# Side-chain replacements in a minibinder against a DUF309 domain-containing protein

Target, a DUF309 domain-containing protein: MPPEGLSLHDERAGWLEGVRLFNDGHFFEAHNAWEEIWHRVTDRRREKFYRAVIQAAVTLELLRRGRAVGVRQVYVSCLKLFEGLPETFMGLHIPGFVAKLRHAIEPVIEDLETRTTRIDPTRLFAIELEYDAFADSRNGEAARIERDPAAGCPETDGAAPPK

Starting minibinder: MSIKEEQEIEKELAKEQIKELKNSTLSEVIDIVKKYAKKFYEAKAYGMYYLALHAIDEMNADRSEEKIREVKERSISQAEGIVEELS

Structure prediction before any mutation:
């Protein structure tokens, strides 16, 4: 049995800490923050989501370190993890995030012979959350996670993404 | 430890993984990938670590010989790319 379960409150704190670190350009630290909660998340779709964003952060850290082969490999793995998740999940519009990630690593993926790479700061981007996926759990309302179109949500179906 | 030292360790681990995988039976593949996942994590080779976790998930979800062979070949190819990059 794993250690005591991760509360939604503690998961939210870890999720948002990783977002803050990512948006500050601390990609290695973002991956650490998400890794700390990922091992304790039991929902399969959220677990898959955390692996995807961890690998997005690792992709950008590898880009910073000039590791073009690693960037391509981990980026492809990250994309596969996002497959099958709802378009908007955990407050994130996944296609928009992936488009920004692709733009940031574009020189490496458009020329497979490239061995030299470095981060272009004008291509960096912030994670923009459209809603707080856990806000309802803090307020005693039904969790916003239950409104995602995820298979297996027991009580509610997903609503259109909030604006 | 310097970034250069970390990369040398990563390169040597990738070479070792290639050798073990090329000499493995299909039944041995998942344990070899798990062993090297741990070694890559300890060496701070997080790219290779997360690729290994993905491979393990695939093999756990589909135990067919076809899937295991696909993952074995892909894991070798990924490690060969890293060795070339760091050489």
């Amino acid at each position: 049995m794993p250690p005591e379960g991760l509360s939604l409150h503690d998961e939210r704190a870890g999720w948002l800490e990783g977002v803050r670190l990512f948006n500050d350009g601390h990609f290695f630290e973002a991956h650490n923050a998400w890794e700390e909660i990922w091992h304790r998340v039991t929902d399969r779709r959220r677990e898959k989501f955390y692996r995807a964003v961890i690998q997005a952060a690792v992709t950008l850290e590898l880009l910073r370190r000039g590791r073009a082969v690693g960037v391509r490999q981990v980026y492809v793995s990250c994309l596969k993890l996002f497959e099958g998740l709802p378009e908007t999940f955990m407050g994130l519009h996944i296609p928009g995030f992936v488009a920004k990630l692709r733009h940031a690593i574009e020189p490496v993926i458009e020329d497979l012979e490239t061995r030299t790479t470095r981060i272009d700061p004008t291509r960096l981007f912030a994670i923009e959350l459209e809603y707080d996926a856990f806000a309802d759990s803090r307020n005693g309302e039904a969790a916003r996670i239950e409104r995602d179109p995820a298979a297996g949500c027991p009580e509610t179906d997903g609503a259109a993404p909030p604006k | 430890m310097s970034i250069k030292e970390e990369q040398e360790i990563e390169k040597e681990l990738a070479k070792e993984q290639i050798k073990e995988l090329k000499n493995s039976t299909l039944s041995e593949v998942i344990d070899i990938v798990k062993k090297y996942a741990k070694k890559f994590y300890e060496a701070k080779a997080y790219g290779m670590y997360y690729l290994a976790l993905h491979a393990i998930d695939e093999m756990n979800a589909d135990r067919s010989e076809e899937k295991i062979r696909e993952v074995k070949e892909r894991s070798i190819s990924q490690a060969e790319g890293i060795v070339e990059e760091l050489s």

Every structure here, and every gain, loss or tie, is a computational estimate rather than a measurement.

## Mutant 1: E85A

If E85A is made, the binder is predicted to bind the target far worse than the starting design does. E85, in the binder's fourth helix, forms a salt bridge with target R67, rests against R67 and V69, and hydrogen-bonds to the backbone of A68 and V69.

A carboxylate suits this spot because it can both pair with arginine and accept hydrogen bonds from backbone amides. Alanine's methyl group can do neither, which probably explains why the mutant cannot be placed reliably on the target. The starting design remains the baseline, meaning the best design so far, from which each new mutant is made.

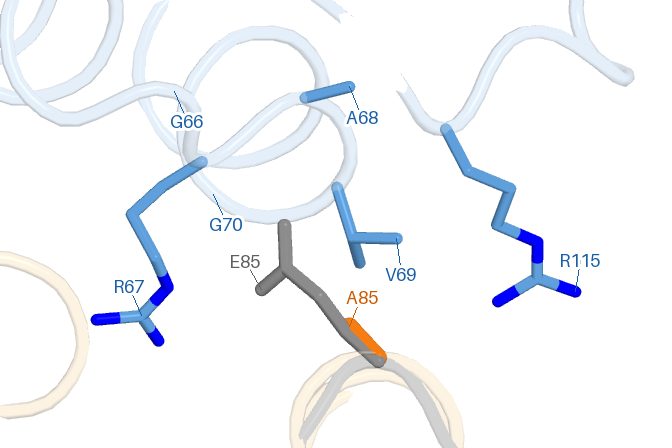
E85A overlaid on the earlier pose near target R67, A68 and V69, with the old side chain gray, the new one orange and target residues blue. Here and below, any dashes link polar atoms that lie close in one sampled model; only those that persist from model to model count as bonds in the text.

## Mutant 2: G47W and E85D

Judged against the baseline, G47W with E85D confers greatly diminished predicted binding. No dependable bound arrangement emerges.

Binder G47, in helix 3, only grazes target V58, L62 and V74, so there may be no room for a tryptophan. Aspartate at binder position 85 keeps the charge but is one methylene shorter, and may fall short of the target backbone at A68 and V69. Either replacement could be responsible, and neither is kept.

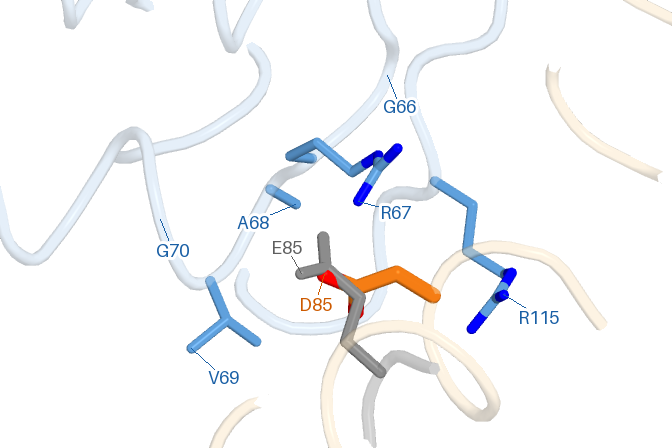
E85D beside target R67, A68, V69 and G70.

## Mutant 3: I82L

Frankly, the I82L mutant looks like a large step backward in the prediction. Binder I82, in helix 4, makes only glancing contact with target R67, V69, G70 and Q73. Leucine lies against Q73, and the binder adopts a different pose.

Leucine differs from isoleucine only in where it branches, so shape may play a part, but these light contacts do not explain so large a loss. I82 stays.

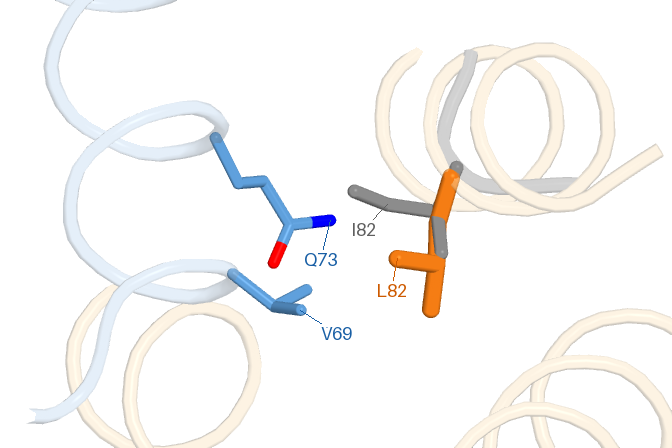
I82L near target V69 and Q73, with the old binder superimposed on the new pose.

## Mutant 4: E10R

The E10R variant is expected to bind much less tightly than the baseline. Binder E10, in helix 1, forms a salt bridge with target R67, the same arginine that binder E85 engages. The replacement puts a positive charge where that acidic partner stood, and the mutant has no convincing placement. Attraction turning into repulsion is the likely cause. The baseline keeps E10.

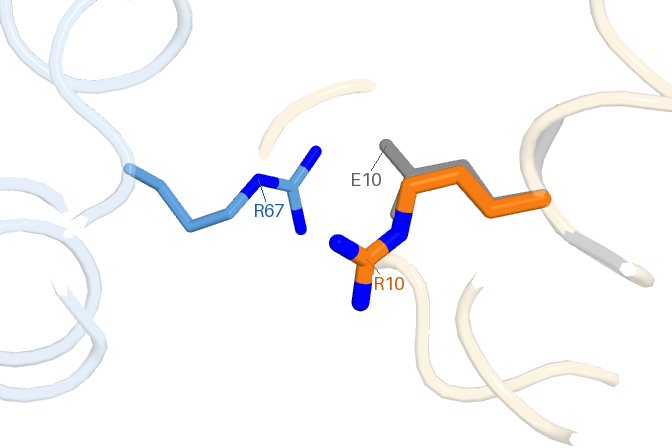
E10R overlaid on the earlier pose beside target R67.

## Mutant 5: H54D

If H54D is made, the binder is predicted to bind the target better. Binder H54, in helix 3, leans against target K80. Aspartate instead forms a salt bridge with target R51 and hydrogen bonds with Q55 and S77.

A short, acidic side chain seems well matched to this group of a positive charge and hydrogen-bond donors. The gain comes even though binder E84 loses its packing and salt bridge with target R115. H54D joins the baseline.

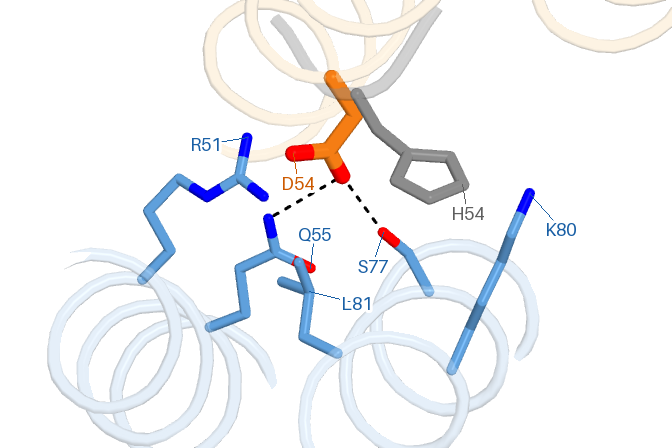
H54D among target R51, Q55, S77, K80 and L81.

## Mutant 6: Q7E

Compared with the baseline, Q7E confers improved binding in the model. Binder Q7, in helix 1, scarcely reaches target R67, whereas glutamate forms a salt bridge with it. Nearby, binder I3 now settles against target R65.

Glutamate has nearly the shape of glutamine but adds a negative charge, which plausibly suits this arginine-rich stretch of the target. The contacts alone cannot say how much of the gain belongs to the bridge. Q7E is carried forward.

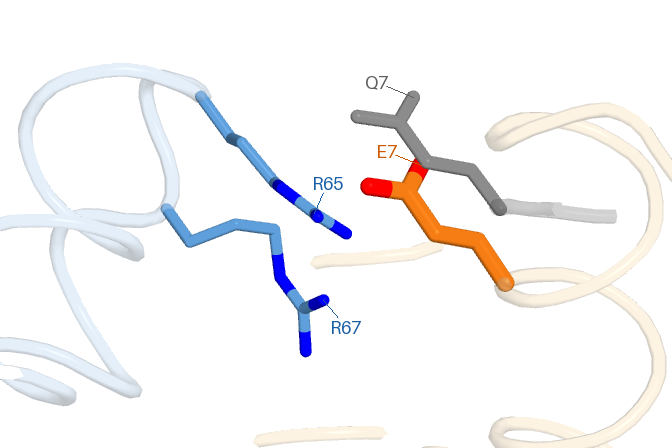
Q7E beside target R65 and R67.

## Mutant 7: L53I and S75T

The mutant carrying L53I and S75T looks like an improvement in the prediction. At binder position 53, in helix 3, leucine and isoleucine both lie against target W38. At position 75, in helix 4, neither serine nor threonine has a lasting contact with the target.

Isoleucine might fit the tryptophan ring better, or threonine might act within the binder. The contacts offer no clear explanation, and neither replacement can be credited alone. Both enter the baseline.

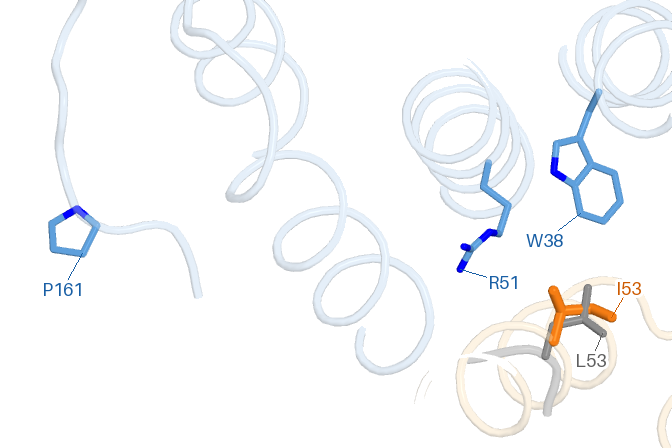
L53I with target W38, R51 and P161.

## Mutant 8: I82E

The I82E variant is expected to bind about as well as the baseline, in which binder I82 now rests on target Q73. Glutamate instead forms a salt bridge with target R67, packs against V69 and hydrogen-bonds to the backbone of G70.

Meanwhile, binder I3 leaves target R65, and binder Q78 loses its backbone hydrogen bond to target Q73. The gains may be offset by these losses and by the cost of stripping water from a carboxylate. The replacement is not adopted.

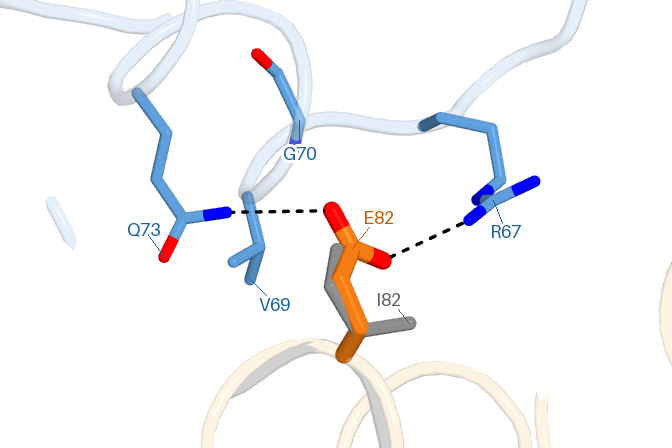
I82E among target R67, V69, G70 and Q73.

## Mutant 9: R74K

If R74K is made, the binder is predicted to bind about equally well. Binder R74, in helix 4, sits close to target K80, and so does the lysine that replaces it. Both are positive, so any repulsion presumably persists. The baseline retains R74.

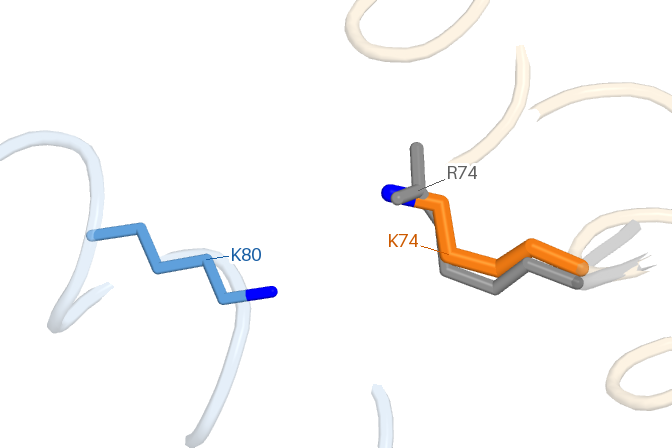
R74K near target K80.

## Mutant 10: Q78W and E85S

Judged against the baseline, Q78W with E85S confers much weaker predicted binding. At binder position 78, in helix 4, tryptophan preserves both the packing and the backbone hydrogen bond that glutamine has with target Q73. Serine at 85 still touches target V69, but gives up R67 and the hydrogen bonds to the A68 and V69 backbone.

Binder Y50 gains packing against target H31 and V58, and binder E84 regains its salt bridge with target R115, without making up the deficit. Given the E85A result, E85S is the likelier cause, although Q78W is not tested alone. Both are discarded.

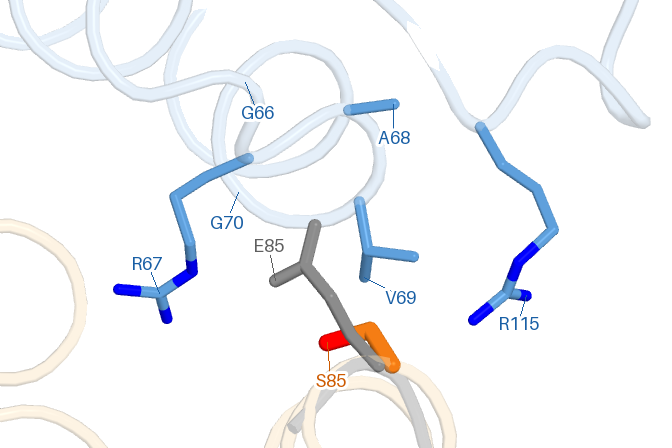
E85S with target R67, A68, V69 and R115.

## Mutant 11: K11E and I82A

In the model, the mutant with K11E and I82A looks like a wash. Binder position 11, in helix 1, has no consistent target contact as either lysine or glutamate. Alanine at 82 only brushes target V69 and Q73, while binder E85 gains a hydrogen bond to the backbone of target G70.

Unless the replacements cancel each other, a bulky side chain at 82 appears unnecessary. Notice also that a charge reversal is tolerated here, right next to position 10, where a reversal facing target R67 is costly. Neither replacement is kept.

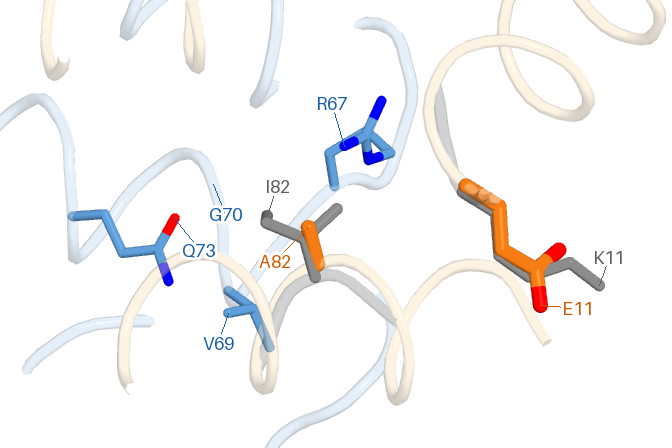
I82A and K11E, shown with target R67, V69, G70 and Q73.

## Mutant 12: E7S

The E7S variant should, by the computed estimate, bind about as well as the baseline. Serine gives up the salt bridge with target R67 and hardly contacts it, and binder I3 comes away from target R65.

These are the very contacts that appear with Q7E, so they cannot by themselves explain its benefit. Perhaps binder E10 and E85 satisfy R67 well enough in the present baseline. E7 stays, although its charge looks dispensable.

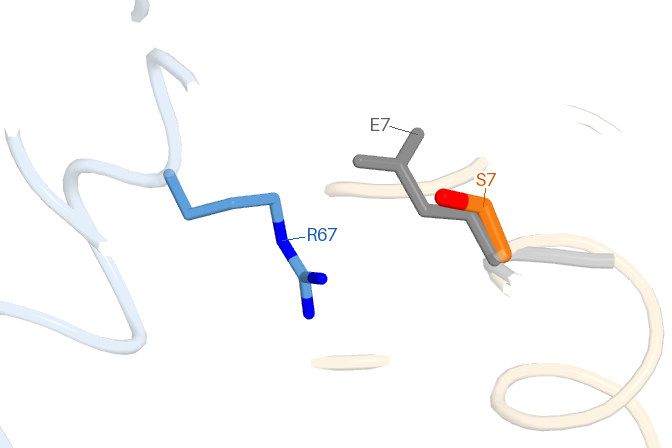
E7S beside target R67, with the old binder superimposed on the new pose.

## Mutant 13: D54L

If D54L is made, the binder is predicted to bind far worse. Leucine cannot reproduce the salt bridge from binder D54 to target R51 or the hydrogen bonds to Q55 and S77, and no trustworthy pose is found.

A hydrocarbon here probably screens these polar groups from water while offering them no partner. This reading also fits histidine, which is polar and supports a bound pose, yet fares less well than aspartate. D54 is retained.

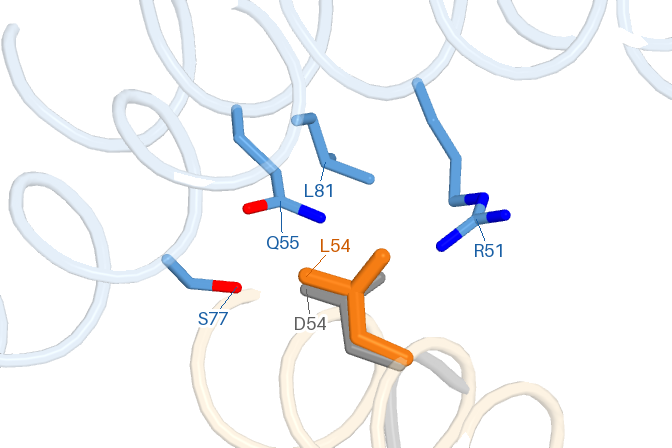
D54L overlaid on the earlier pose among target R51, Q55, S77 and L81.

## Mutant 14: Q78H

Relative to the baseline, Q78H confers essentially no change in predicted binding. Like glutamine, histidine lies against target Q73 and keeps the backbone hydrogen bond, a kind of contact that need not depend on the side chain at 78.

Binder I3 loses its packing with target R65, and binder I82 with target Q73, which suggests again that these contacts are secondary. The baseline is unchanged.

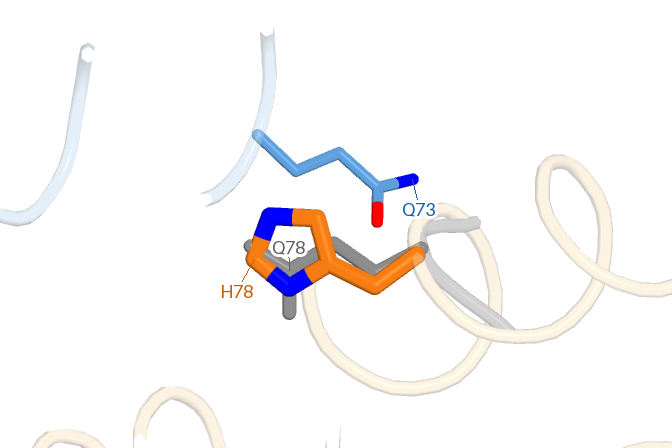
Q78H beside target Q73.

## Mutant 15: E85L

Honestly, the E85L mutant looks like a major setback in the prediction. Leucine still packs against target V69 and makes a backbone hydrogen bond with R115, but loses glutamate's hold on R67 and on the A68 and V69 backbone.

The pose shifts. Binder E6 picks up a salt bridge with target R67, and binder Y50 packs against and hydrogen-bonds to target H31. Binder Y41, however, lets go of target E35, as does binder I3 of target R65. Hydrophobic bulk apparently cannot stand in for the carboxylate, and E85 stays.

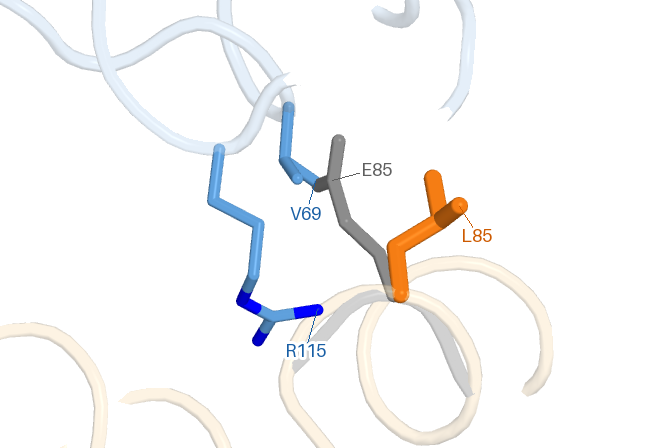
E85L near target V69 and R115, with the old binder superimposed on the new pose.

## Mutant 16: Q78Y

The Q78Y variant is expected to bind about as tightly as the baseline. Tyrosine keeps glutamine's packing and backbone hydrogen bond with target Q73. Binder E84 gains a salt bridge with target R115, while binder I82 stops packing against Q73. The aromatic ring finds no new partner, which may be why it brings no advantage. Q78 is retained.

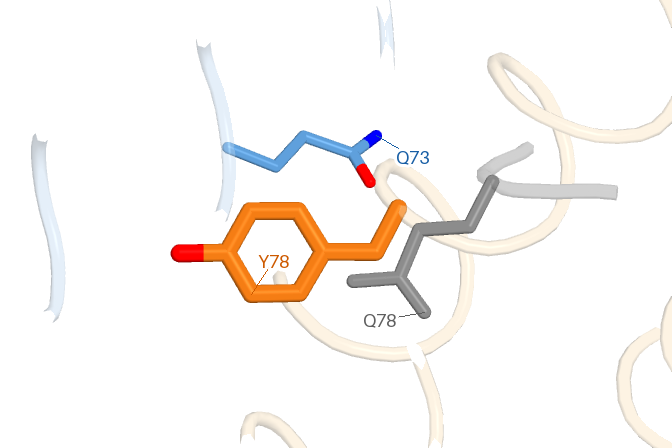
Q78Y beside target Q73.

## The resulting design

The best design is mutant 7, which carries Q7E, L53I, H54D and S75T. It is predicted to bind far better than the starting design, and its interface is modelled with confidence.

Final sequence: MSIKEEEEIEKELAKEQIKELKNSTLSEVIDIVKKYAKKFYEAKAYGMYYLAIDAIDEMNADRSEEKIREVKERTISQAEGIVEELS

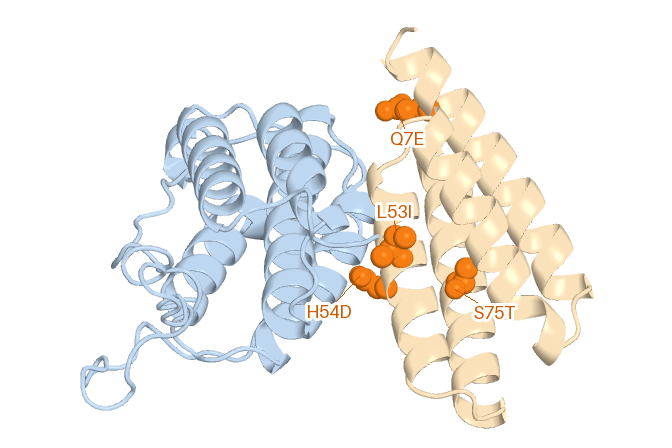
The whole final complex, with the target pale blue, the binder pale orange and the side chains changed by Q7E, L53I, H54D and S75T as orange spheres.

## What this target wants from a binder

The predictions favor acidic side chains placed where a target arginine lies next to hydrogen-bond donors. At binder position 85 they favor glutamate, which reaches both target R67 and the backbone of A68 and V69. At position 54 they favor aspartate, which meets target R51, Q55 and S77. Binder E10 is also worth keeping opposite target R67.

Other contacts fill out the modelled interface, although no replacement tests them. Binder E6 pairs with target R65, and binder D57 with target R44 and R51. Binder Y41, Y46 and Y50 cover the target surface around F28, H31, E35 and W38, and binder L51 lies against target Q73 and V74.

A branched hydrophobic residue at binder position 53 suits target W38, with isoleucine favored only as tested, together with S75T. There is more freedom at 7, where glutamate beats glutamine but serine does about as well, at 74, which takes arginine or lysine, and at 78, which takes glutamine, histidine or tyrosine. Position 82 tolerates glutamate, and alanine alongside K11E, although leucine fares very badly in the starting design.

The predictions argue against removing the carboxylate at 85, putting leucine at 54, facing target R67 with arginine at 10, and combining G47W with E85D. They do not reward every added salt bridge, so they favor protecting the polar contacts of binder D54 and E85 before seeking new ones.